# Mutating a minibinder against a fish phosphatase

The target is a dual specificity protein phosphatase 18-like protein from the fish family Nototheniidae, and the sequence used here may cover just one domain.

Target sequence: MAVSQITPSLFLGGAEAALNAPLLSMKGVTLVVNATLSHAGPTLQGVEFVRIPVPDLPCARLGDHFDRVADRIHGNRAGSTLVHCVAGKSRSPALVMAYLMRYRAVTLRQAHRWVISR

The starting design is a 70-residue minibinder: QPSSEEMAKLKKELWREFSEIEKSLPEDKKKSFEILKYNVMDLVKYFLKNGESEESIKEYAKEVIKDFLQ

The two are predicted to dock like this:
């Protein structure tokens, strides 16, 4: 399984997790935050798809999206959230850390250690 | 909030640290490291706006470099 569980309702992964409809259903995912340039993944009834079009390139402006994405994660009361990028190693961890810092009362150090421990 | 001067100084210091490490990397790891370098530079403003100290941001940068090298 290429997903990490960050909270009971928040998962982190790569593109393969976002393409895995049985996995999304099993984890109760109702929101997918896609931090890639692609429109990857099957359309699932009851799942909202939010795309953050940031390339995996040096010129990406990921930080412009942190507050909006954190608010969207926090506001998802319908089920679990998957935050993913291509490999799950740079963009999606950063987005999850921003959520934790904004809504879980942790510092940058605490958020980073939380994410890497999973 | 830090001034634009303080932010620029921090970004310059981080850039130098990343660039020195980049020089020593095998060619097949340089592209991935360059992406990491720019992601950290992109995040400095956000972390400072959220009350993180310069020292905290430098510590984060060192930890992500350490993780990359493992």
């Amino acid at each position: 399984m290429a997903v990490s569980q960050i909270t009971p309702s928040l998962f982190l992964g790569g593109a393969e997790a976002a393409l895995n409809a049985p996995l999304l259903s099993m984890k109760g995912v109702t929101l997918v935050v896609n931090a890639t340039l692609s429109h990857a993944g099957p359309t699932l009834q009851g799942v909202e798809f939010v795309r953050i079009p940031v390339p995996d390139l040096p010129c990406a402006r990921l930080g412009d999206h942190f507050d909006r994405v954190a608010d969207r994660i926090h506001g998802n009361r319908a089920g679990s959230t998957l935050v993913h990028c291509v490999a799950g190693k740079s963009r999606s961890p950063a987005l999850v850390m921003a959520y934790l810092m904004r809504y879980r009362a942790v510092t940058l150090r605490q958020a980073h250690r939380w994410v890497i421990s999973r | 909030q830090p001034s634009s001067e303080e932010m620029a100084k921090l970004k310059k210091e981080l850039w130098r640290e990343f660039s020195e490490i980049e020089k020593s990397l095998p060619e097949d790891k340089k592209k991935s490291f360059e992406i990491l370098k720019y992601n950290v530079m992109d995040l400095v403003k956000y972390f400072l706006k959220n009350g993180e100290s310069e020292e905290s941001i430098k510590e984060y940068a060192k930890e992500v470099i350490k993780d990359f090298l493992q």

The site on the target combines loop residues, including Asp56, Pro58 and Arg61, with a helical surface. There, nonpolar Phe66, Met97, Ala98, Met101 and Leu108 are accompanied by polar Asp67, Arg109 and His112. The binder approaches with its second and third helices and the loop between them.

All structures and binding effects described here are computed, and none has been measured. Each mutant is made from the reference, meaning the best design up to that point, and is compared with it. Mutations always refer to binder residues.

## Tyr60Phe

What happens when Tyr60, in the binder's third helix, loses its hydroxyl group? Tyr60Phe comes out behind in the prediction. The tyrosine rests against the target's Met97, Leu108 and His112, but the mutant cannot be placed reliably, so its contacts offer no explanation. The starting design remains the reference.

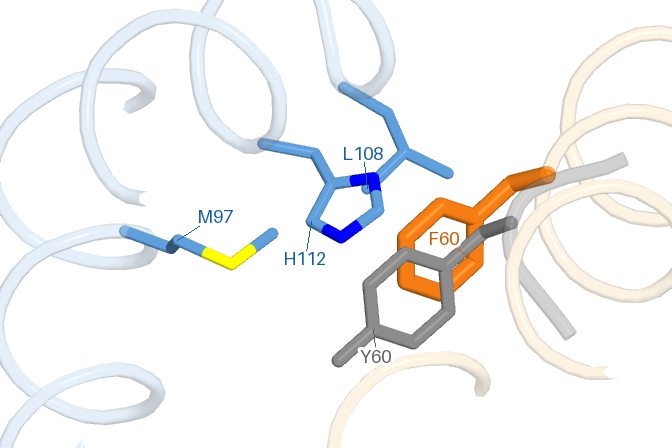
Tyr60Phe near the target's Met97, Leu108 and His112, with the old side chain in gray, the new one in orange and target residues in blue, as in all the close-ups. Here and below, any dashes link polar atoms that lie close in one sampled model; the text follows the consensus of the predictions, so the two can differ.

## Tyr46Met

Can a flexible methionine stand in for Tyr46 in the second helix? Tyr46Met leaves predicted binding about the same and is not kept. Tyrosine touches the target's Phe66 and Ala98 and hydrogen-bonds to Asp67. Methionine retains Ala98 and reaches Met101, but gives up Phe66 and the hydrogen bond. Along with small changes at neighboring positions, these gains and losses may cancel.

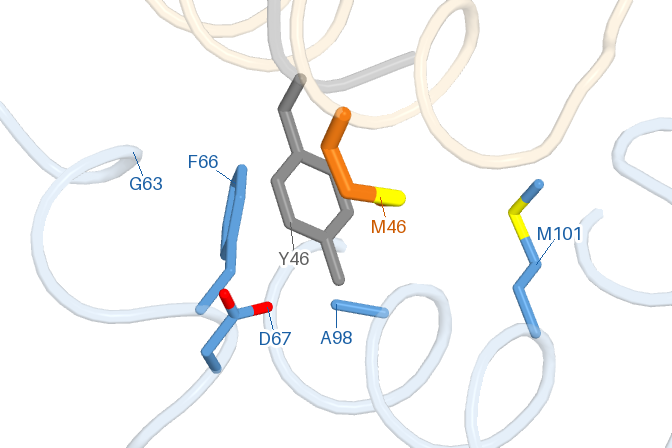
Tyr46Met with the target's Gly63, Phe66, Asp67, Ala98 and Met101.

## Leu43Met

How does methionine fare one helical turn earlier, in place of a branched leucine? Leu43Met is predicted to improve binding and becomes the reference. Both side chains lie against the target's Phe66, and the only new contact is elsewhere, between binder Ile35 and target Leu57. An unbranched chain may settle more easily beside the aromatic ring, though the contacts do not establish this.

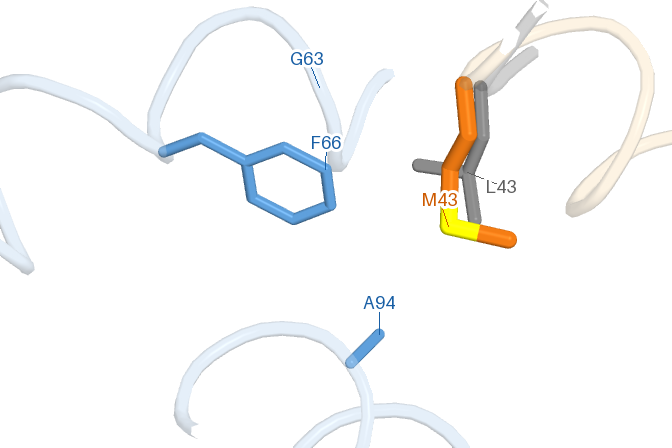
Leu43Met with the target's Gly63, Phe66 and Ala94.

## Tyr60Phe alongside Met43

With Met43 in place, what does phenylalanine do at position 60? Tyr60Phe again underperforms in silico, and the tyrosine stays. This time the mutant can be placed, and its ring meets the same target residues as before: Met97, Leu108 and His112. The contacts leave the loss unexplained, but a polar tip may suit this spot better than a wholly nonpolar ring.

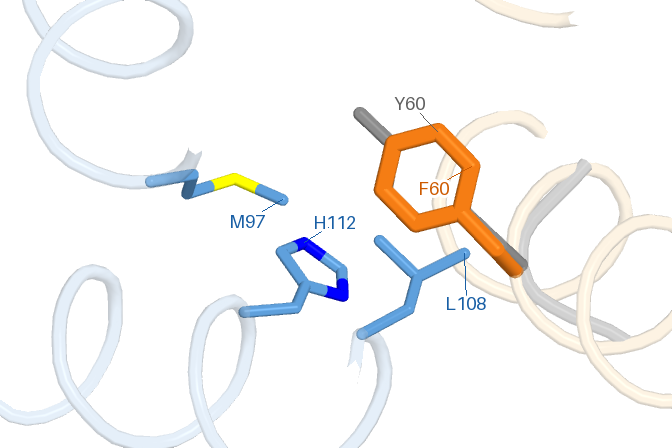
Tyr60Phe with the target's Met97, Leu108 and His112.

## Tyr46Trp

What does a larger aromatic ring do at position 46? Tyr46Trp is predicted to strengthen binding greatly, and this mutant is the new reference. Tryptophan keeps the contacts with the target's Phe66 and Ala98 and extends to Met101. It lies less closely against Asp67 but still hydrogen-bonds to it, as its ring NH allows. It seems to combine the reach of methionine with the ring and hydrogen bond of tyrosine.

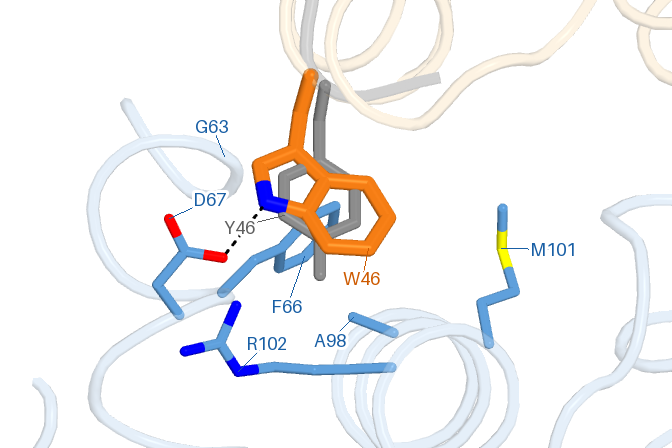
Tyr46Trp with the target's Gly63, Phe66, Asp67, Ala98, Met101 and Arg102.

## Asp42Met

Is methionine a match for the charged Asp42 of the second helix? Asp42Met falls far behind in the prediction and is dropped. Aspartate forms a salt bridge with the target's Arg61 and hydrogen-bonds to the backbone of Leu62 and Gly63. Methionine still touches Arg61 but makes none of these polar interactions, and binder Ile35 loses target Pro58. Leaving those backbone groups without a partner is probably costly.

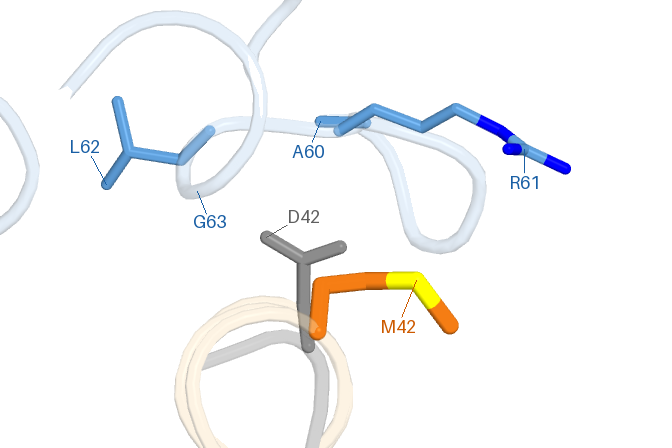
Asp42Met with the target's Ala60, Arg61, Leu62 and Gly63.

## Trp46His

Would histidine, which also has a ring NH, serve at position 46? Trp46His is computed to be strongly unfavorable, so tryptophan is retained. The smaller ring touches only the target's Phe66, losing Ala98, Met101 and the hydrogen bond to Asp67. Histidine appears too short to span this patch.

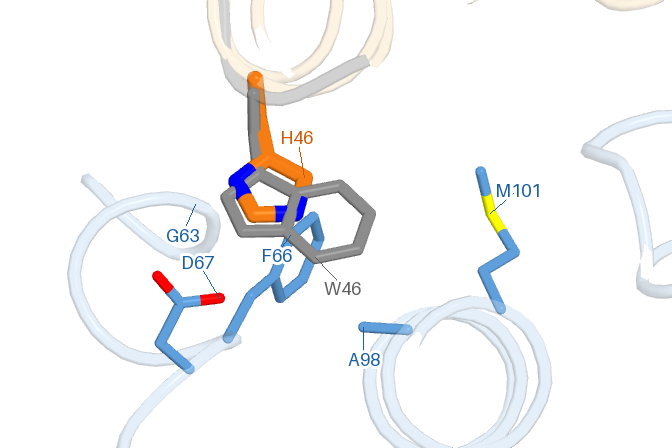
Trp46His with the target's Gly63, Phe66, Asp67, Ala98 and Met101.

## Met43Arg

How does position 43 respond to a positive charge? Met43Arg makes little difference to predicted binding, and the reference keeps methionine. Arginine also leans on the target's Phe66, plausibly through its long hydrocarbon stem. Elsewhere, binder Asn39 gains a hydrogen bond to target Ser90, while binder Ile35 loses target Leu57. Since methionine and arginine fare alike and methionine beats leucine in the prediction, a long, flexible chain may be what counts.

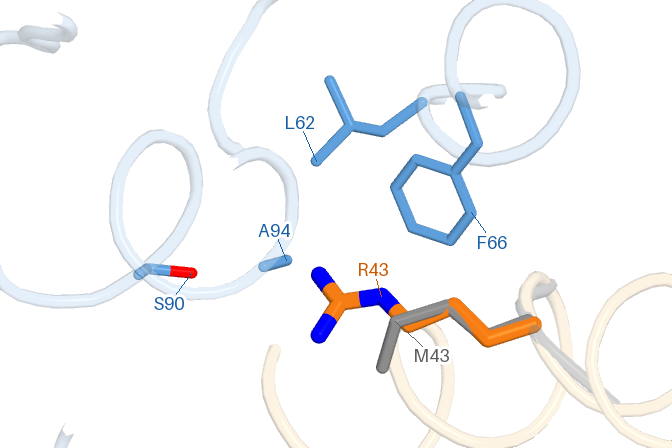
Met43Arg with the target's Leu62, Phe66, Ser90 and Ala94.

## Tyr60Glu

What if an acidic side chain replaces the ring at position 60? Tyr60Glu comes out about level in the prediction and is not carried forward. The binder shifts on the target. Glutamate leaves the target's Met97 and His112, stays against Leu108, and hydrogen-bonds to Thr107 and the backbone of Arg109. Contacts along the binder's second helix are also rearranged, with Phe47 losing target Leu108. The new hydrogen bonds may compensate for the missing ring.

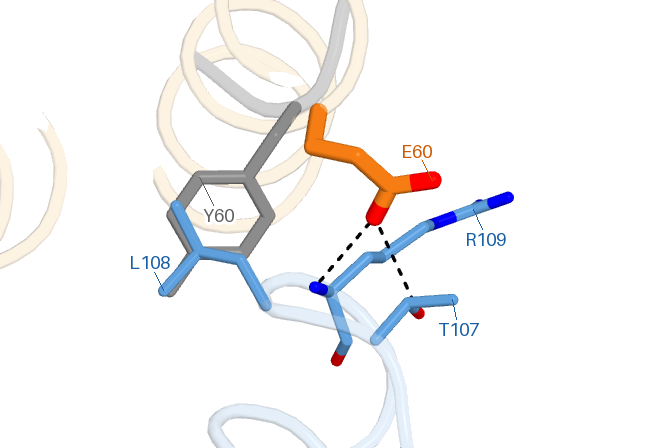
Tyr60Glu with the target's Thr107, Leu108 and Arg109, the old binder superimposed on the new pose.

## Asp42Val

How does a compact, nonpolar valine behave at position 42? Asp42Val is predicted to impair binding severely and is set aside. Valine only grazes the target's Ala60, Leu62 and Gly63, with neither the salt bridge nor the backbone hydrogen bonds of aspartate. Binder Ile35 also loses target Leu57 and Pro58. As with methionine, the likely problem is a nonpolar group facing a polar stretch of backbone.

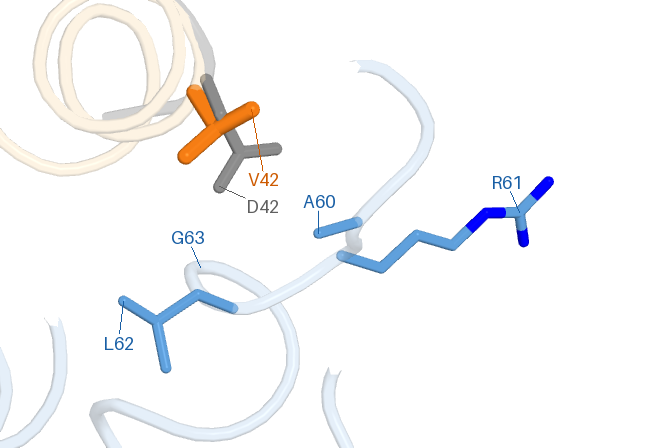
Asp42Val with the target's Ala60, Arg61, Leu62 and Gly63.

## Glu34His

Does it matter if Glu34, earlier in the second helix, becomes histidine? Predicted binding hardly changes with Glu34His, and the reference stands. Either side chain sits against the target's Pro58. Proline has no charge to pair with, so the glutamate's charge probably contributes little.

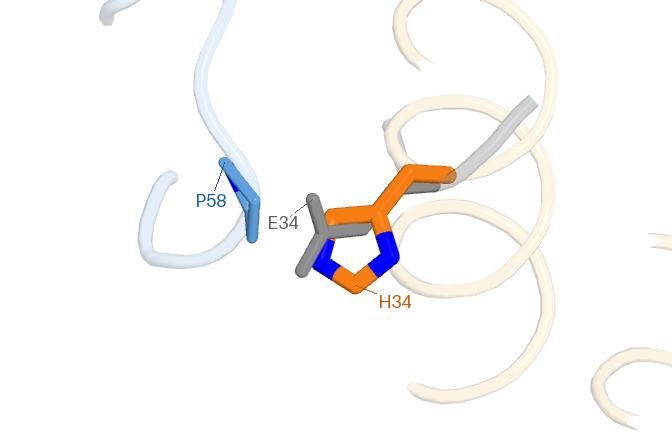
Glu34His with the target's Pro58.

## Asp42Ser

What about a small, uncharged serine at position 42? Asp42Ser outperforms the reference in silico and takes its place. Serine gives up the salt bridge but still touches the target's Arg61 and hydrogen-bonds to the backbone of Leu62 and Gly63. Binder Asn39 also gains contact with target Leu62.

Aspartate and serine both make the backbone bonds, whereas methionine and valine do not, which suggests that these bonds matter more than the charge. Serine may do better than aspartate because a hydroxyl is easier to bury than a carboxylate.

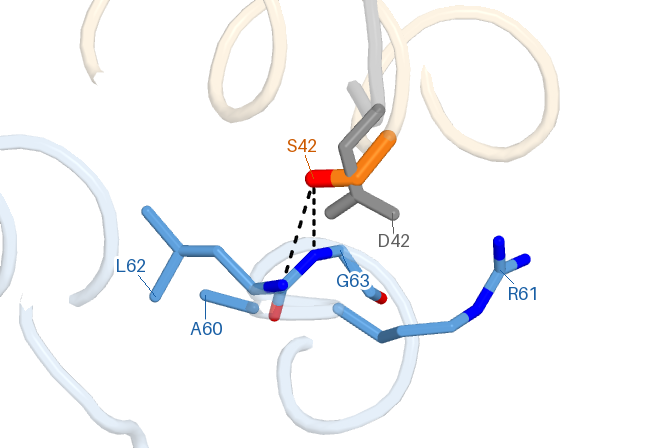
Asp42Ser with the target's Ala60, Arg61, Leu62 and Gly63.

## Ile57Trp

What follows from putting tryptophan at position 57 in the third helix? Ile57Trp is predicted to weaken binding sharply and is rejected. Isoleucine only brushes the target's Leu108, and the mutant yields no trustworthy placement. The bulky ring might crowd the interface or disturb the binder's own helices, but there are no contacts to confirm either idea.

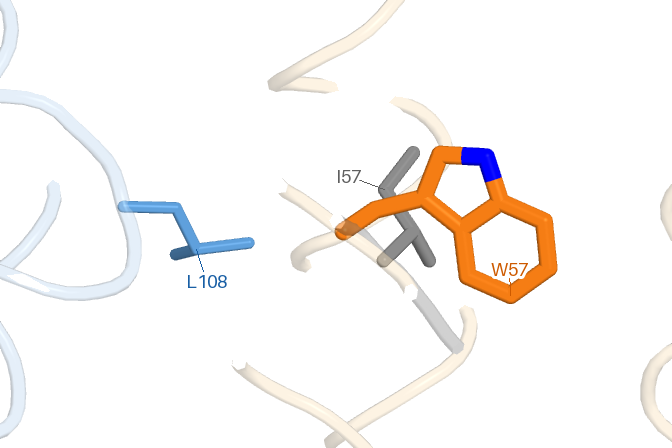
Ile57Trp with the target's Leu108.

## Glu52Arg

What is the effect of reversing the charge at position 52, in the binder's loop? Glu52Arg underperforms by a wide margin in silico, so glutamate stays. Glutamate lies against the target's Met101 and Leu108 and hydrogen-bonds to the backbone of Leu108. Arginine keeps Met101 but loses Leu108, bonding to the backbone of Val106 instead. A carboxylate can accept a hydrogen bond from a backbone NH, which arginine's side chain cannot, and the substitute bond seems a poor exchange.

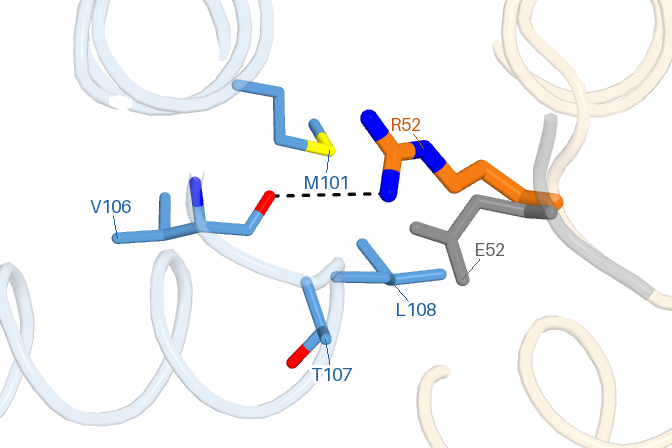
Glu52Arg with the target's Met101, Val106, Thr107 and Leu108.

## Glu34Leu

Does a nonpolar residue change things at position 34? Glu34Leu is computed to be roughly neutral and is not adopted. Leucine touches the target's Pro58 just as glutamate does. With acidic, aromatic and aliphatic side chains faring alike, this contact appears to depend little on chemistry.

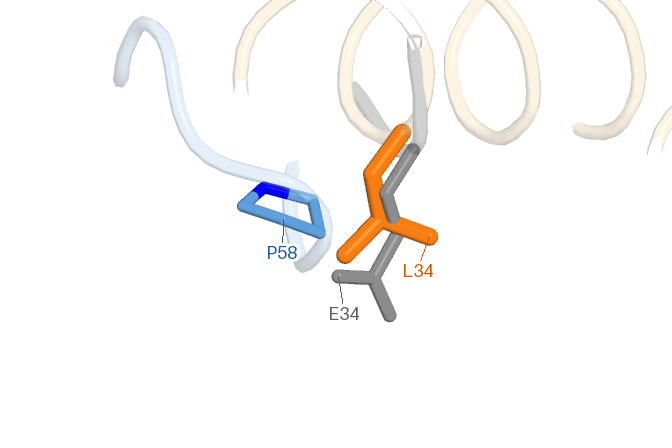
Glu34Leu with the target's Pro58.

## Tyr60Ser

Can serine supply a hydroxyl in place of Tyr60? Tyr60Ser comes out far behind in the prediction, leaving the reference unchanged. Serine keeps only the target's Leu108, losing Met97 and His112, and the binder shifts. Its Glu34 and Ile35 leave the target's Asp56–Pro58 stretch, while new contacts form with target Lys89, Met97 and His112 through other binder residues. Serine seems too short to provide either tyrosine's surface or glutamate's hydrogen bonds.

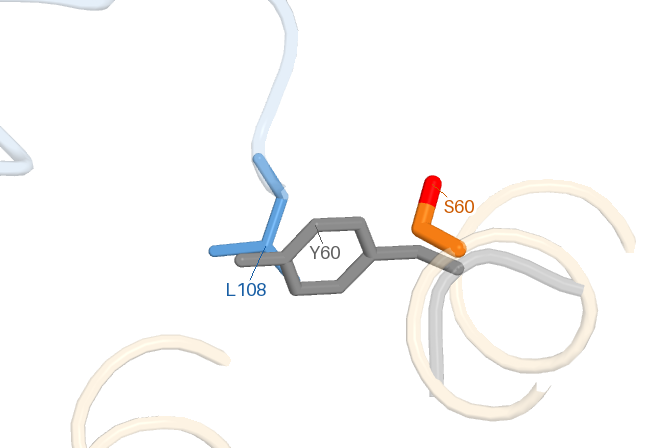
Tyr60Ser with the target's Leu108, the old binder superimposed on the new pose.

## Phe47Leu

How does leucine compare with the aromatic Phe47 of the second helix? Phe47Leu is computed to be unfavorable and is not kept. Leucine still meets the target's Met101 and Leu108, but binder Ser42 loses target Arg61 and its hydrogen bonds to the backbone of Leu62 and Gly63. Binder Asn39 gains a hydrogen bond to target Ser90. The larger ring may hold the helix where Ser42 can reach its partners.

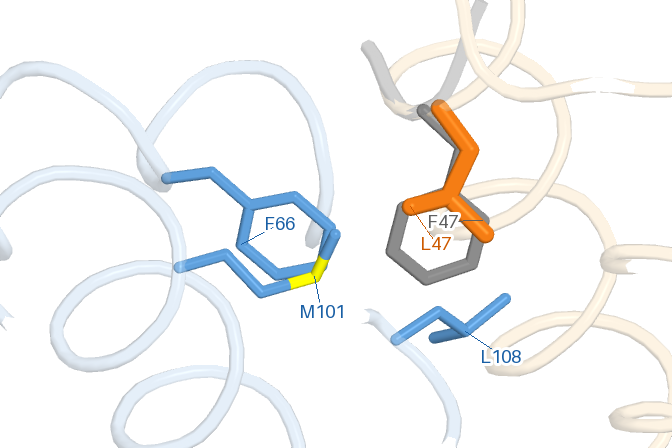
Phe47Leu with the target's Phe66, Met101 and Leu108.

## Phe47Lys

And how does lysine fare at position 47? Phe47Lys is predicted to impair binding greatly, and phenylalanine remains. No dependable pose emerges for the mutant, so any reason is tentative. Phenylalanine rests on the target's nonpolar Met101 and Leu108, where a charged amine would probably be poorly accommodated.

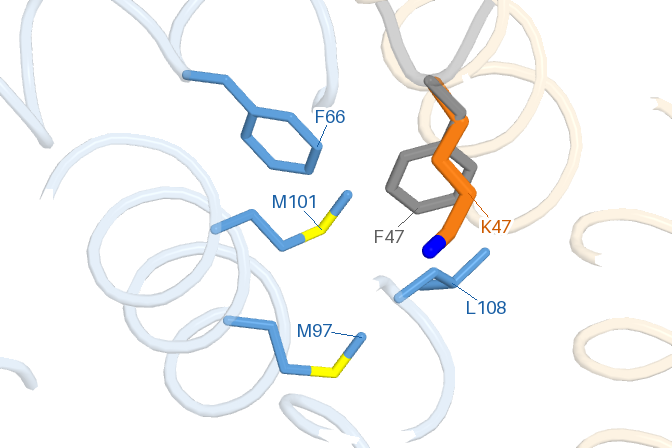
Phe47Lys with the target's Phe66, Met97, Met101 and Leu108, the mutant superimposed on the earlier design's pose.

## The resulting design

The best design overall is Asp42Ser/Leu43Met/Tyr46Trp. It comes out far ahead of the starting design in the prediction, and its interface is modelled with confidence.

Final sequence: QPSSEEMAKLKKELWREFSEIEKSLPEDKKKSFEILKYNVMSMVKWFLKNGESEESIKEYAKEVIKDFLQ

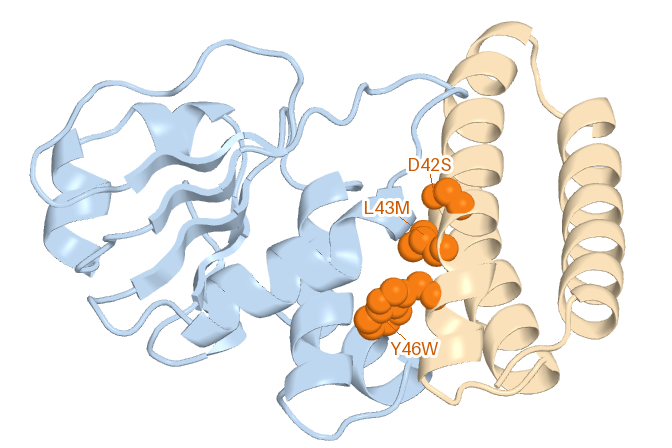
The whole final complex, with the target in pale blue, the binder in pale orange and the side chains that differ from the start as orange spheres.

## What this target wants from a binder

The predictions favor large aromatic side chains over the target's nonpolar helical surface. Binder Trp46 spans target Phe66, Ala98 and Met101 while hydrogen-bonding to Asp67, and binder Phe47 covers target Met101 and Leu108. Beside them, position 43 does best with a long, flexible chain against target Phe66. Binder position 60 appears to need length and a polar tip: tyrosine serves, as does glutamate in a shifted pose.

The predictions also favor hydrogen bonds to the target's backbone. These come from a small polar residue at binder position 42, preferably serine, facing target Leu62 and Gly63, and from binder Glu52 facing target Leu108. Binder position 34 accepts varied chemistry.

On the same computed evidence, the binder should avoid nonpolar residues at 42, histidine at 46, leucine or lysine at 47, arginine at 52, tryptophan at 57, and phenylalanine or serine at 60.